Target, a DUF4440 domain-containing protein from Chloroflexota: MNHSLEEIVHAEKQFQQAMVNNDVQALARLIHDDLVFIDVEGNVQGKRDDIESHASGAVVQTAVEFVEEPVMQLYGESAIVAVKAHVKVRLQGKPLEAFCRYLRVWLFQDERWQIISGTVRIIS

Starting nanobody, numbered sequentially rather than by an antibody scheme: EVQLVESGGGVVQPGRSLRLSCAASGFTLSDYNMHWVRQAPGKGLEWIGNIKYDGGTQYNPSLKSLVTISRDDSTNTLYLQMNSLRAEDTAIYYCARSAGGGAGIGLFFNFDYWGKGTLVTVSS

Co-folded model of the target and the binder:
Amino acid sequence: MNHSLEEIVHAEKQFQQAMVNNDVQALARLIHDDLVFIDVEGNVQGKRDDIESHASGAVVQTAVEFVEEPVMQLYGESAIVAVKAHVKVRLQGKPLEAFCRYLRVWLFQDERWQIISGTVRIIS
Amino acid sequence: EVQLVESGGGVVQPGRSLRLSCAASGFTLSDYNMHWVRQAPGKGLEWIGNIKYDGGTQYNPSLKSLVTISRDDSTNTLYLQMNSLRAEDTAIYYCARSAGGGAGIGLFFNFDYWGKGTLVTVSS
């Protein structure tokens, strides 16, 4: 199947909107059931952990801004995205912000793009 | 019951060093990733760094050469060493315990317990 980078740009925008709106149902559709994510502390986490974090409201992303052109590469039914972003969150009611670099792996499955893996690190 | 009590704050002159302490009770520090964060007057929280259960450390890159996090497992106490203090380091300093489990894809930290903070004022 031939895919375009514009599909990944769209999927990334849907993900950003879902995060900023704390839209747990949209996140559940965008995240693959077999997610393997390595968080900033180095913990391995799956979809359940991720959805529960959003659903609880303990951590809410309030803003995200890409601060450079993302690297996006397609490989068959998968895509790799690397991006630096200025991220603002509310952590248990307290605002926190950082510059982060994300790596996300998207998989096209069940007629949609889904995040199946990724990691994040704090730049500053 | 889990408690975190910061101490060691006060008024210090620019250019001096200061060590903050965080006494933990109700849990063993070395079973958790522990963090230091700070909040300058009128600003949001800024992440300083952490010490992981295995002793490894991470630091906010903007503060990396100015701070050191350590712990003493025999006293269940976490430390933040700060060097070459500047007026902009004036803040309330908190220690926090990582909640364990994911901070969510696109998020970075999740803390379940915080101390009450200790005020550091850098003033000539």
């Amino acid at each position: 199947m031939n895919h375009s980078l514009e599909e990944i740009v769209h999927a990334e925008k849907q993900f950003q909107q879902a995060m900023v709106n704390n839209d747990v149902q949209a996140l559940a559709r965008l995240i693959h059931d077999d997610l393997v994510f390595i968080d900033v502390e180095g913990n391995v986490q799956g979809k359940r952990d991720d959805i529960e974090s959003h659903a609880s409201g303990a951590v809410v992303q309030t803003a995200v801004e890409f601060v450079e052109e993302p690297v996006m590469q397609l490989y068959g039914e998968s895509a790799i995205v690397a991006v630096k972003a200025h991220v603002k969150v509310r952590l248990q009611g307290k605002p926190l912000e950082a510059f982060c670099r994300y790596l996300r792996v998207w998989l096209f499955q069940d007629e949609r793009w889904q995040i199946i893996s990724g990691t994040v690190r704090i730049i500053s | 019951e889990v408690q975190l009590v910061e101490s060691g704050g006060g008024v210090v002159q620019p250019g001096r060093s200061l060590r903050l302490s965080c006494a933990a009770s109700g849990f063993t520090l070395s079973d958790y990733n522990m963090h230091w964060v700070r909040q300058a007057p009128g600003k949001g929280l800024e992440w300083i760094g952490n010490i992981k259960y295995d002793g490894g450390t991470q630091y906010n890159p903007s503060l990396k050469s100015l701070v050191t996090i350590s712990r003493d497992d025999s006293t269940n106490t976490l430390y933040l060493q700060m060097n070459s203090l500047r007026a902009e380091d004036t803040a309330i300093y908190y220690c926090a315990r990582s909640a364990g489990g994911g901070a969510g894809i696109g998020l970075f930290f999740n803390f379940d317990y915080w101390g009450k903070g200790t005020l550091v004022t850098v003033s000539s």

All structures and binding effects described here are computed predictions, not laboratory measurements.

## Variant 1: Gly101 to Lys

Mutating Gly101 to Lys in the nanobody's CDR3 loop gives a variant predicted to bind more tightly. Glycine only grazes the target's Gln45, and lysine lightly brushes both Gln45 and Asp49. Such faint contacts explain little, though a positive charge near Asp49, or a less flexible backbone, may help. This becomes the best design so far.

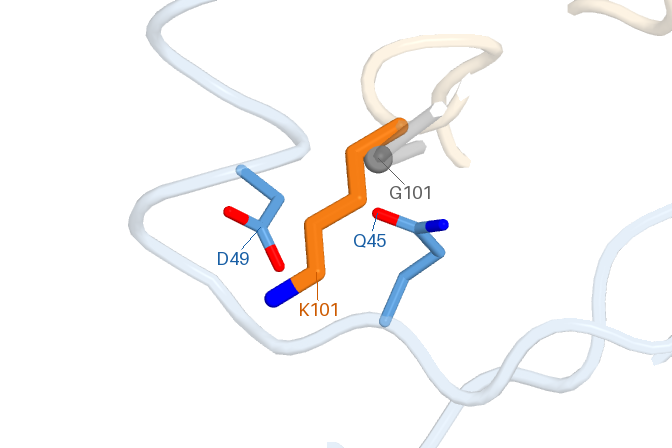
Gly101 to Lys, with the old residue in gray, the new side chain in orange and the target's Gln45 and Asp49 in blue. These views use one predicted model apiece and draw its polar contacts as dashes; a bond that most other predictions lack is treated as absent in the text.

## Variant 2: His35 to Lys

With His35 mutated to Lys in CDR1, the nanobody is predicted to bind far more weakly. Histidine rests against the target's Glu41 and hydrogen bonds to it, while the lysine variant cannot be placed reliably on the target. A positive charge is apparently no substitute for the ring's shape and bonding geometry, and His35 stays.

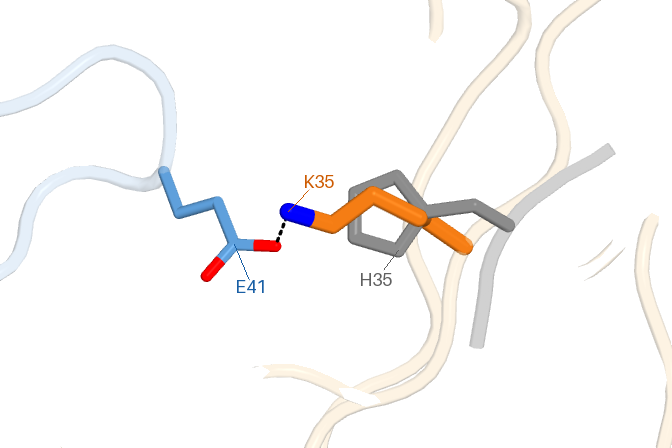
His35 to Lys, beside the target's Glu41.

## Variant 3: Lys101 to Arg

Changing Lys101 to Arg leaves predicted binding about the same. Arginine lies against the target's Gln45 and Asp49, which lysine hardly reaches, and forms salt bridges with Asp49 and Glu52. The cost of ordering a long side chain and stripping away its water may cancel the benefit. Lys101 is kept.

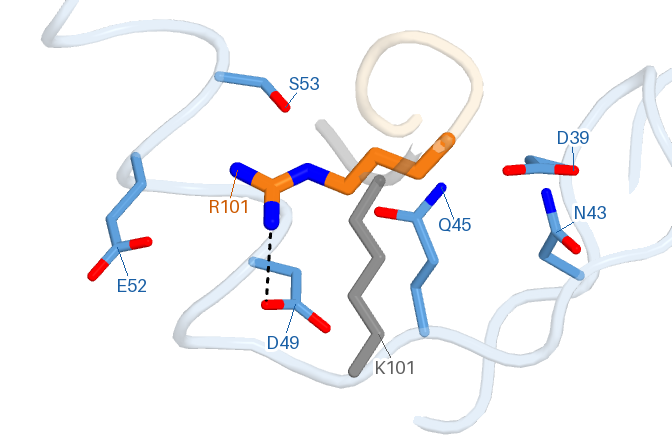
Lys101 to Arg, with target residues including Gln45, Asp49 and Glu52.

## Variant 4: Ile105 to Leu

The CDR3 variant Ile105 to Leu is predicted to bind about as tightly as the best design so far. Both side chains sit among the target's hydrophobic Phe15, Phe37 and Ile115, and both backbones hydrogen bond to its Asp50. Leucine trades packing against Asp50 for packing against Ile31, seemingly an even exchange, so Ile105 remains.

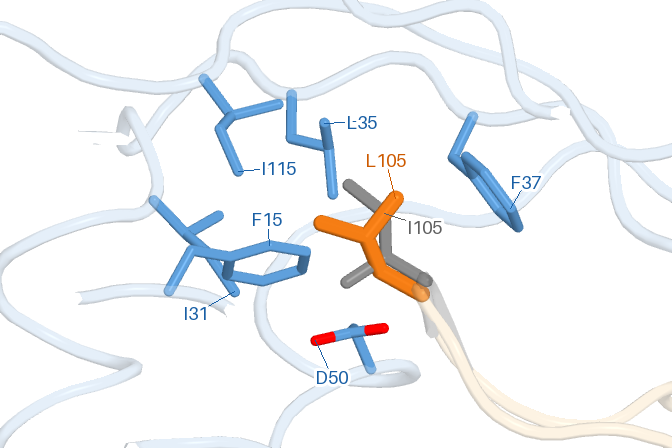
Ile105 to Leu, among the target's Phe15, Ile31, Phe37, Asp50 and Ile115.

## Variant 5: Phe109 to Trp

When Phe109 in CDR3 is mutated to Trp, the design is predicted to bind more weakly. Phenylalanine fits against the target's Val40, Glu41 and Ile122. The larger ring may not fit there, but the modelled complex is too uncertain to show this. The mutation is dropped.

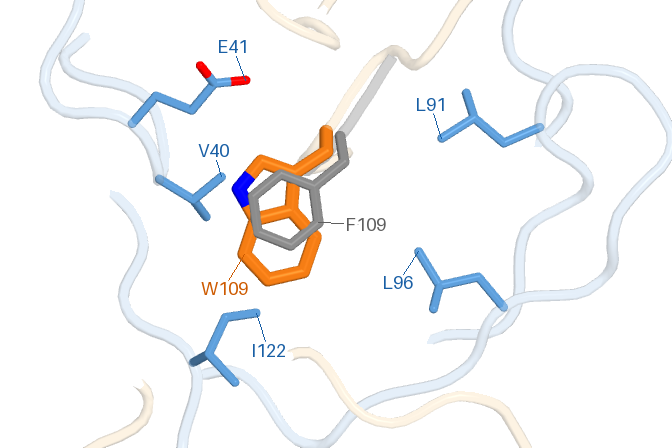
Phe109 to Trp, with the target's Val40, Glu41, Leu91, Leu96 and Ile122.

## Variant 6: Ser98 to Thr

Ser98 to Thr, also in CDR3, yields a nanobody predicted to bind more weakly. Serine hydrogen bonds to the target's Glu41. Threonine has a hydroxyl too, so its extra methyl group may be crowding the site, although there is no dependable structure of this variant to inspect. Ser98 is retained.

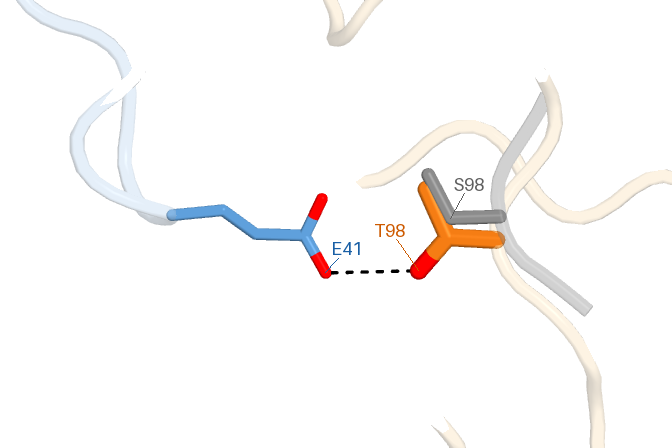
Ser98 to Thr, next to the target's Glu41.

## Variant 7: Lys52 to Arg

In CDR2, mutating Lys52 to Arg makes little difference to predicted binding. Lysine only skims the target's Glu41, whereas arginine hydrogen bonds to its backbone. Meanwhile the nanobody's Leu107 loses contact with the target's Met19, which may offset the new bond. The best design so far keeps Lys52.

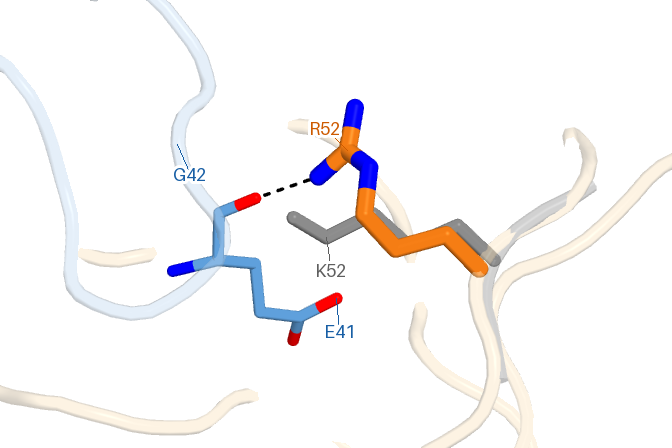
Lys52 to Arg, near the target's Glu41 and Gly42.

## Variant 8: Ile105 to Met

With Ile105 mutated to Met, the nanobody is predicted to bind far more tightly. Methionine keeps isoleucine's contacts with the target's Phe15, Phe37, Asp50 and Ile115, and also reaches Ile31 and Leu35. Its backbone now hydrogen bonds to His54 as well as Asp50. A long, unbranched side chain probably follows this hydrophobic pocket better than a branched one.

Other contacts shift too. The nanobody's Lys52 bonds to the backbone of target Glu41, Lys101 forms a salt bridge with target Glu52, and Gly106 moves its backbone bond from target Tyr102 to Gln61. Leu107 and Asn110 lose their respective contacts with the target's Met19 and Val59. Met105 is carried forward.

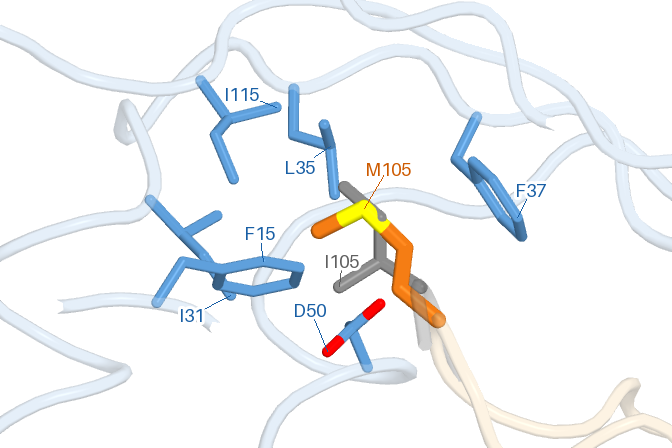
Ile105 to Met, among the target's Phe15, Ile31, Leu35, Phe37, Asp50 and Ile115.

## Variant 9: Met105 to Phe

Taking Met105 to Phe produces a variant predicted to bind far more weakly. The ring touches all of methionine's packing partners plus the target's Arg104, and the nanobody's Asn110 regains target Val59. However, the backbone hydrogen bond to the target's His54 disappears. A rigid, bulky ring may fill the pocket at the expense of the loop's seating. Met105 stays.

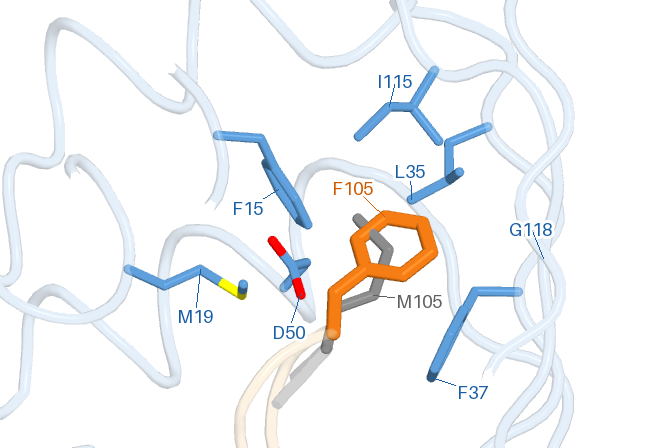
Met105 to Phe, with target residues including Phe15, Leu35, Phe37, Asp50 and Ile115.

## Variant 10: Gly104 to Met

The CDR3 variant Gly104 to Met is predicted to bind much more weakly. Glycine's backbone hydrogen bond to the target's Ser53 gives way to packing against Ser53, His54 and Val59. Hydrogen bonds from the nanobody's Met105 to target His54, and from its Asn33 to target Glu41, are also lost. A large side chain here seems to displace the loop, and Gly104 is kept.

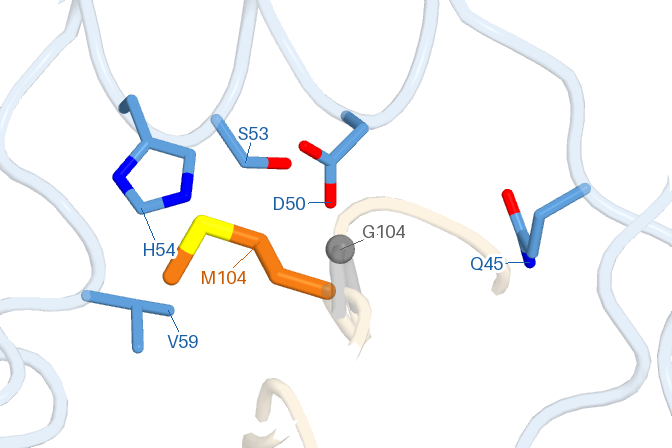
Gly104 to Met, with target residues including Ser53, His54 and Val59.

## Variant 11: Leu107 to Gly

After mutation of Leu107 to Gly in CDR3, the design is predicted to bind more weakly. Leucine covers the target's Ser53, His54, Val59, Val60 and Gln61, while glycine merely brushes Tyr102. The nanobody's Gly102 and Ala103 find new contacts, but its Lys52, Gln58 and Gly104 lose hydrogen bonds. Leucine probably both covers this patch and steadies the loop, and it remains in place.

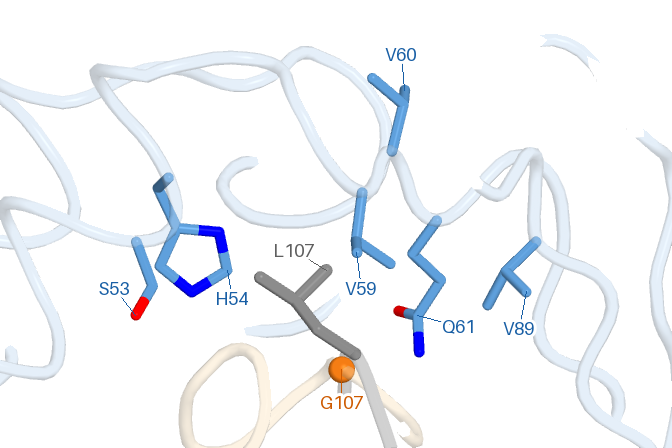
Leu107 to Gly, with the target's Ser53, His54, Val59, Val60, Gln61 and Val89.

## Variant 12: Phe111 to His

Phe111 to His, late in CDR3, gives a nanobody predicted to bind far more weakly. Phenylalanine leans on the target's Leu91 and makes a backbone hydrogen bond to Gln92. No trustworthy arrangement emerges for the histidine variant, but a polar ring is plausibly a poor partner for leucine. Phe111 is retained.

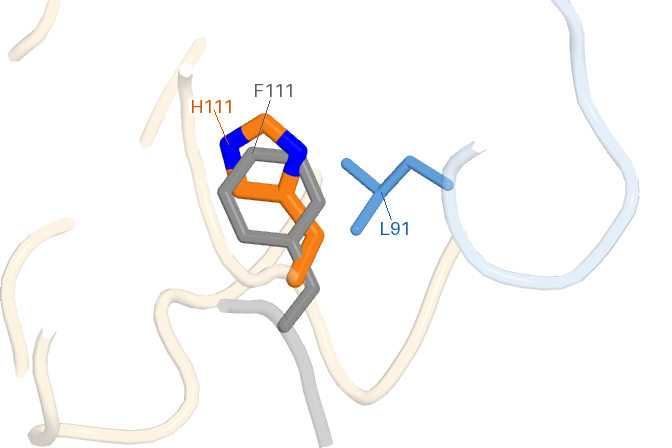
Phe111 to His, beside the target's Leu91.

## Variant 13: Phe108 to Leu

When Phe108 in CDR3 is mutated to Leu, the nanobody is predicted to bind more tightly. Phenylalanine contacts the target's Val40, Val87, Val89, Leu96, Ala98, Cys100 and Ile122, and leucine keeps only Val87 and Val89. Elsewhere, the nanobody's Asn110 gains target Val59 and its Asn60 loses target Ser124. The contacts do not explain the gain, though the ring may have been a strained fit. This is now the best design so far.

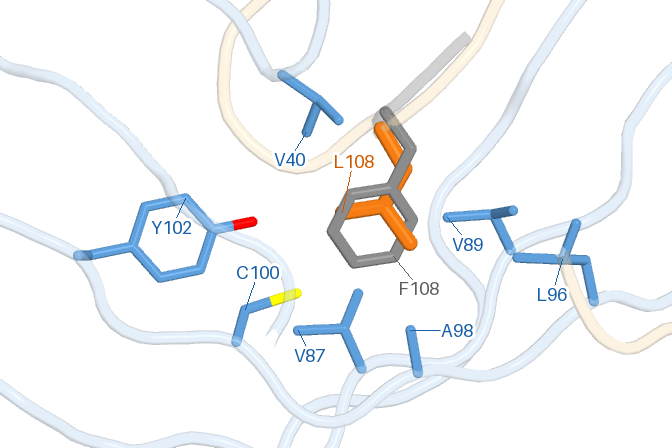
Phe108 to Leu, with target residues including Val40, Val87, Val89 and Leu96.

## Variant 14: Lys52 to Leu

Predicted binding is essentially unchanged by mutating Lys52 to Leu. The hydrogen bond to the backbone of the target's Glu41 is replaced by a glancing contact, while the nanobody's Asn33 settles against that glutamate. Since arginine also made little difference, this bond appears dispensable. Lys52 stays.

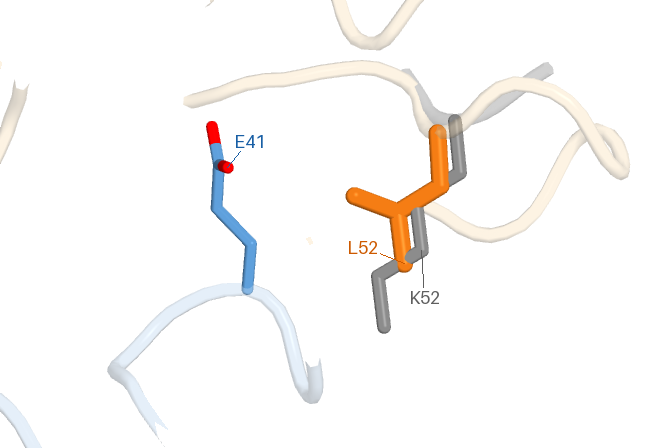
Lys52 to Leu, near the target's Glu41.

## Variant 15: Leu108 to Val

The Leu108 to Val variant is predicted to bind more weakly. Leucine sits against the target's Val87 and Val89, whereas valine only grazes these, Val40 and Ile122. The neighbouring nanobody residue, Phe109, also loses target Leu96. Valine seems too short for a site where phenylalanine may be too bulky, and Leu108 is kept.

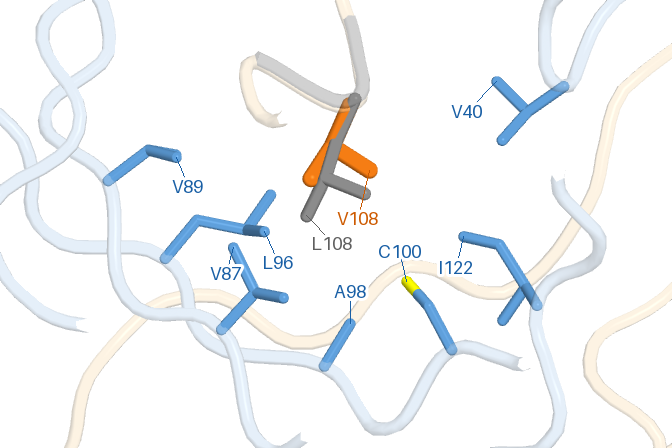
Leu108 to Val, with target residues including Val40, Val87, Val89 and Ile122.

## Variant 16: Met105 to Asn

Mutating Met105 to Asn gives a design predicted to bind more weakly. Asparagine preserves the backbone hydrogen bonds to the target's Asp50 and His54 and adds a side-chain bond to Asp50, but its packing shrinks to Phe15 and Phe37. The new bond probably cannot pay for placing a short, polar group in a hydrophobic pocket. Met105 remains.

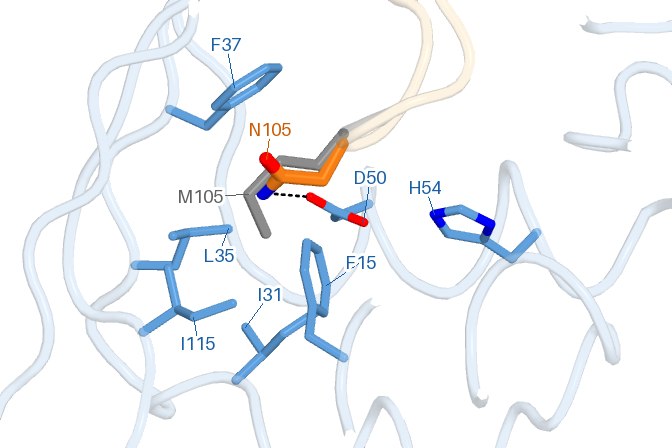
Met105 to Asn, with target residues including Phe15, Phe37, Asp50 and His54.

## Variant 17: Phe109 to Arg

With Phe109 changed to Arg, the nanobody is predicted to bind far more weakly. In the best design so far, the ring lies on the target's Val40, Leu96 and Ile122. The arginine variant's placement is uncertain, so its contacts cannot be read. Together with the tryptophan result, this suggests a need for a nonpolar group of about phenylalanine's size. Phe109 stays.

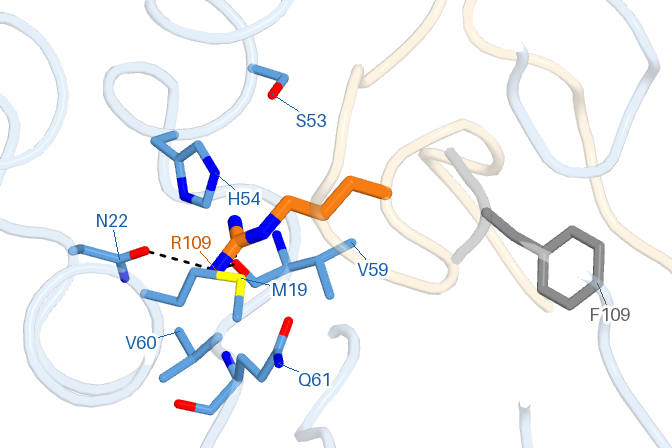
Phe109 to Arg, shown with the target's Met19, Asn22, Ser53, His54, Val59, Val60 and Gln61.

## Variant 18: Met105 to Pro

Met105 to Pro results in a variant predicted to bind much more weakly. Proline still touches the target's Phe15, Ile31, Leu35 and Phe37, but loses the packing against Asp50 and Ile115 and the backbone bonds to Asp50 and His54. Its ring removes the backbone NH and restricts the chain, which probably explains why nearby hydrogen bonds rearrange too. The mutation is not kept.

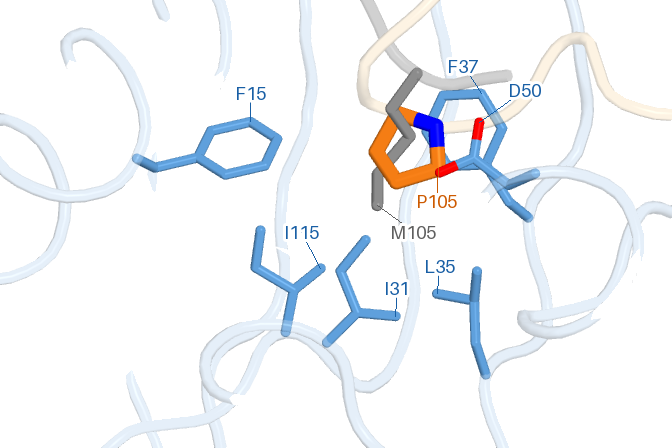
Met105 to Pro, among the target's Phe15, Ile31, Leu35, Phe37, Asp50 and Ile115.

## The best design and what the target favors

The best design overall carries Gly101 to Lys, Ile105 to Met and Phe108 to Leu. It is predicted to bind far more tightly than the starting nanobody, and its interface is modelled with confidence.

Final sequence: EVQLVESGGGVVQPGRSLRLSCAASGFTLSDYNMHWVRQAPGKGLEWIGNIKYDGGTQYNPSLKSLVTISRDDSTNTLYLQMNSLRAEDTAIYYCARSAGKGAGMGLLFNFDYWGKGTLVTVSS

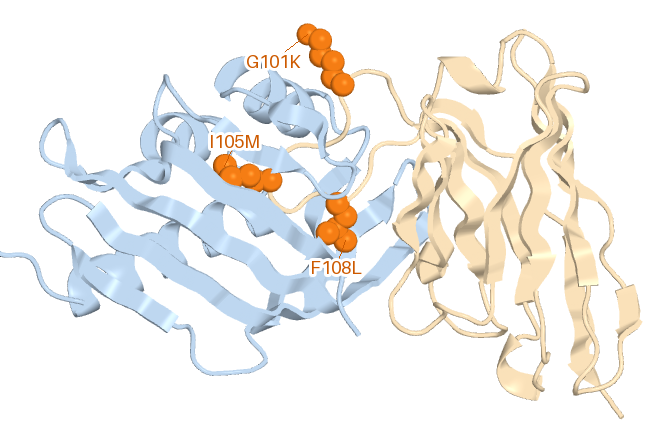
The whole final complex, with the target in pale blue, the nanobody in pale orange and the side chains that differ from the start as orange spheres.

The predictions favor a CDR3 whose hydrophobic side chains closely match their sites in size and shape. Methionine does best at position 105, reaching into the pocket lined by the target's Phe15, Ile31, Leu35, Phe37 and Ile115 while its backbone bonds to Asp50 and His54. Leucine is favored at 107, over the target's His54 and Val59, and at 108, against its Val87 and Val89. Phenylalanine is preferred at 109, on the target's Val40, Leu96 and Ile122, and at 111, on its Leu91. The framework's Leu45, Trp47, Pro61 and Trp114 add packing but are not varied here.

Among polar contacts, the predictions favor keeping the nanobody's His35 and Ser98 as hydrogen-bond partners for the target's Glu41. Lysine and arginine serve about equally at position 101, near the target's Asp49, and position 52 tolerates lysine, arginine or leucine.

The predictions argue against a bulky replacement for Gly104, an aromatic ring, a short polar group or proline at 105, side chains smaller than leucine at 107 and 108, and larger or more polar substitutes for the phenylalanines at 109 and 111. Added contacts alone are a poor guide to predicted binding on this target, which appears to favor side chains that fit without disturbing the loop's backbone hydrogen bonds.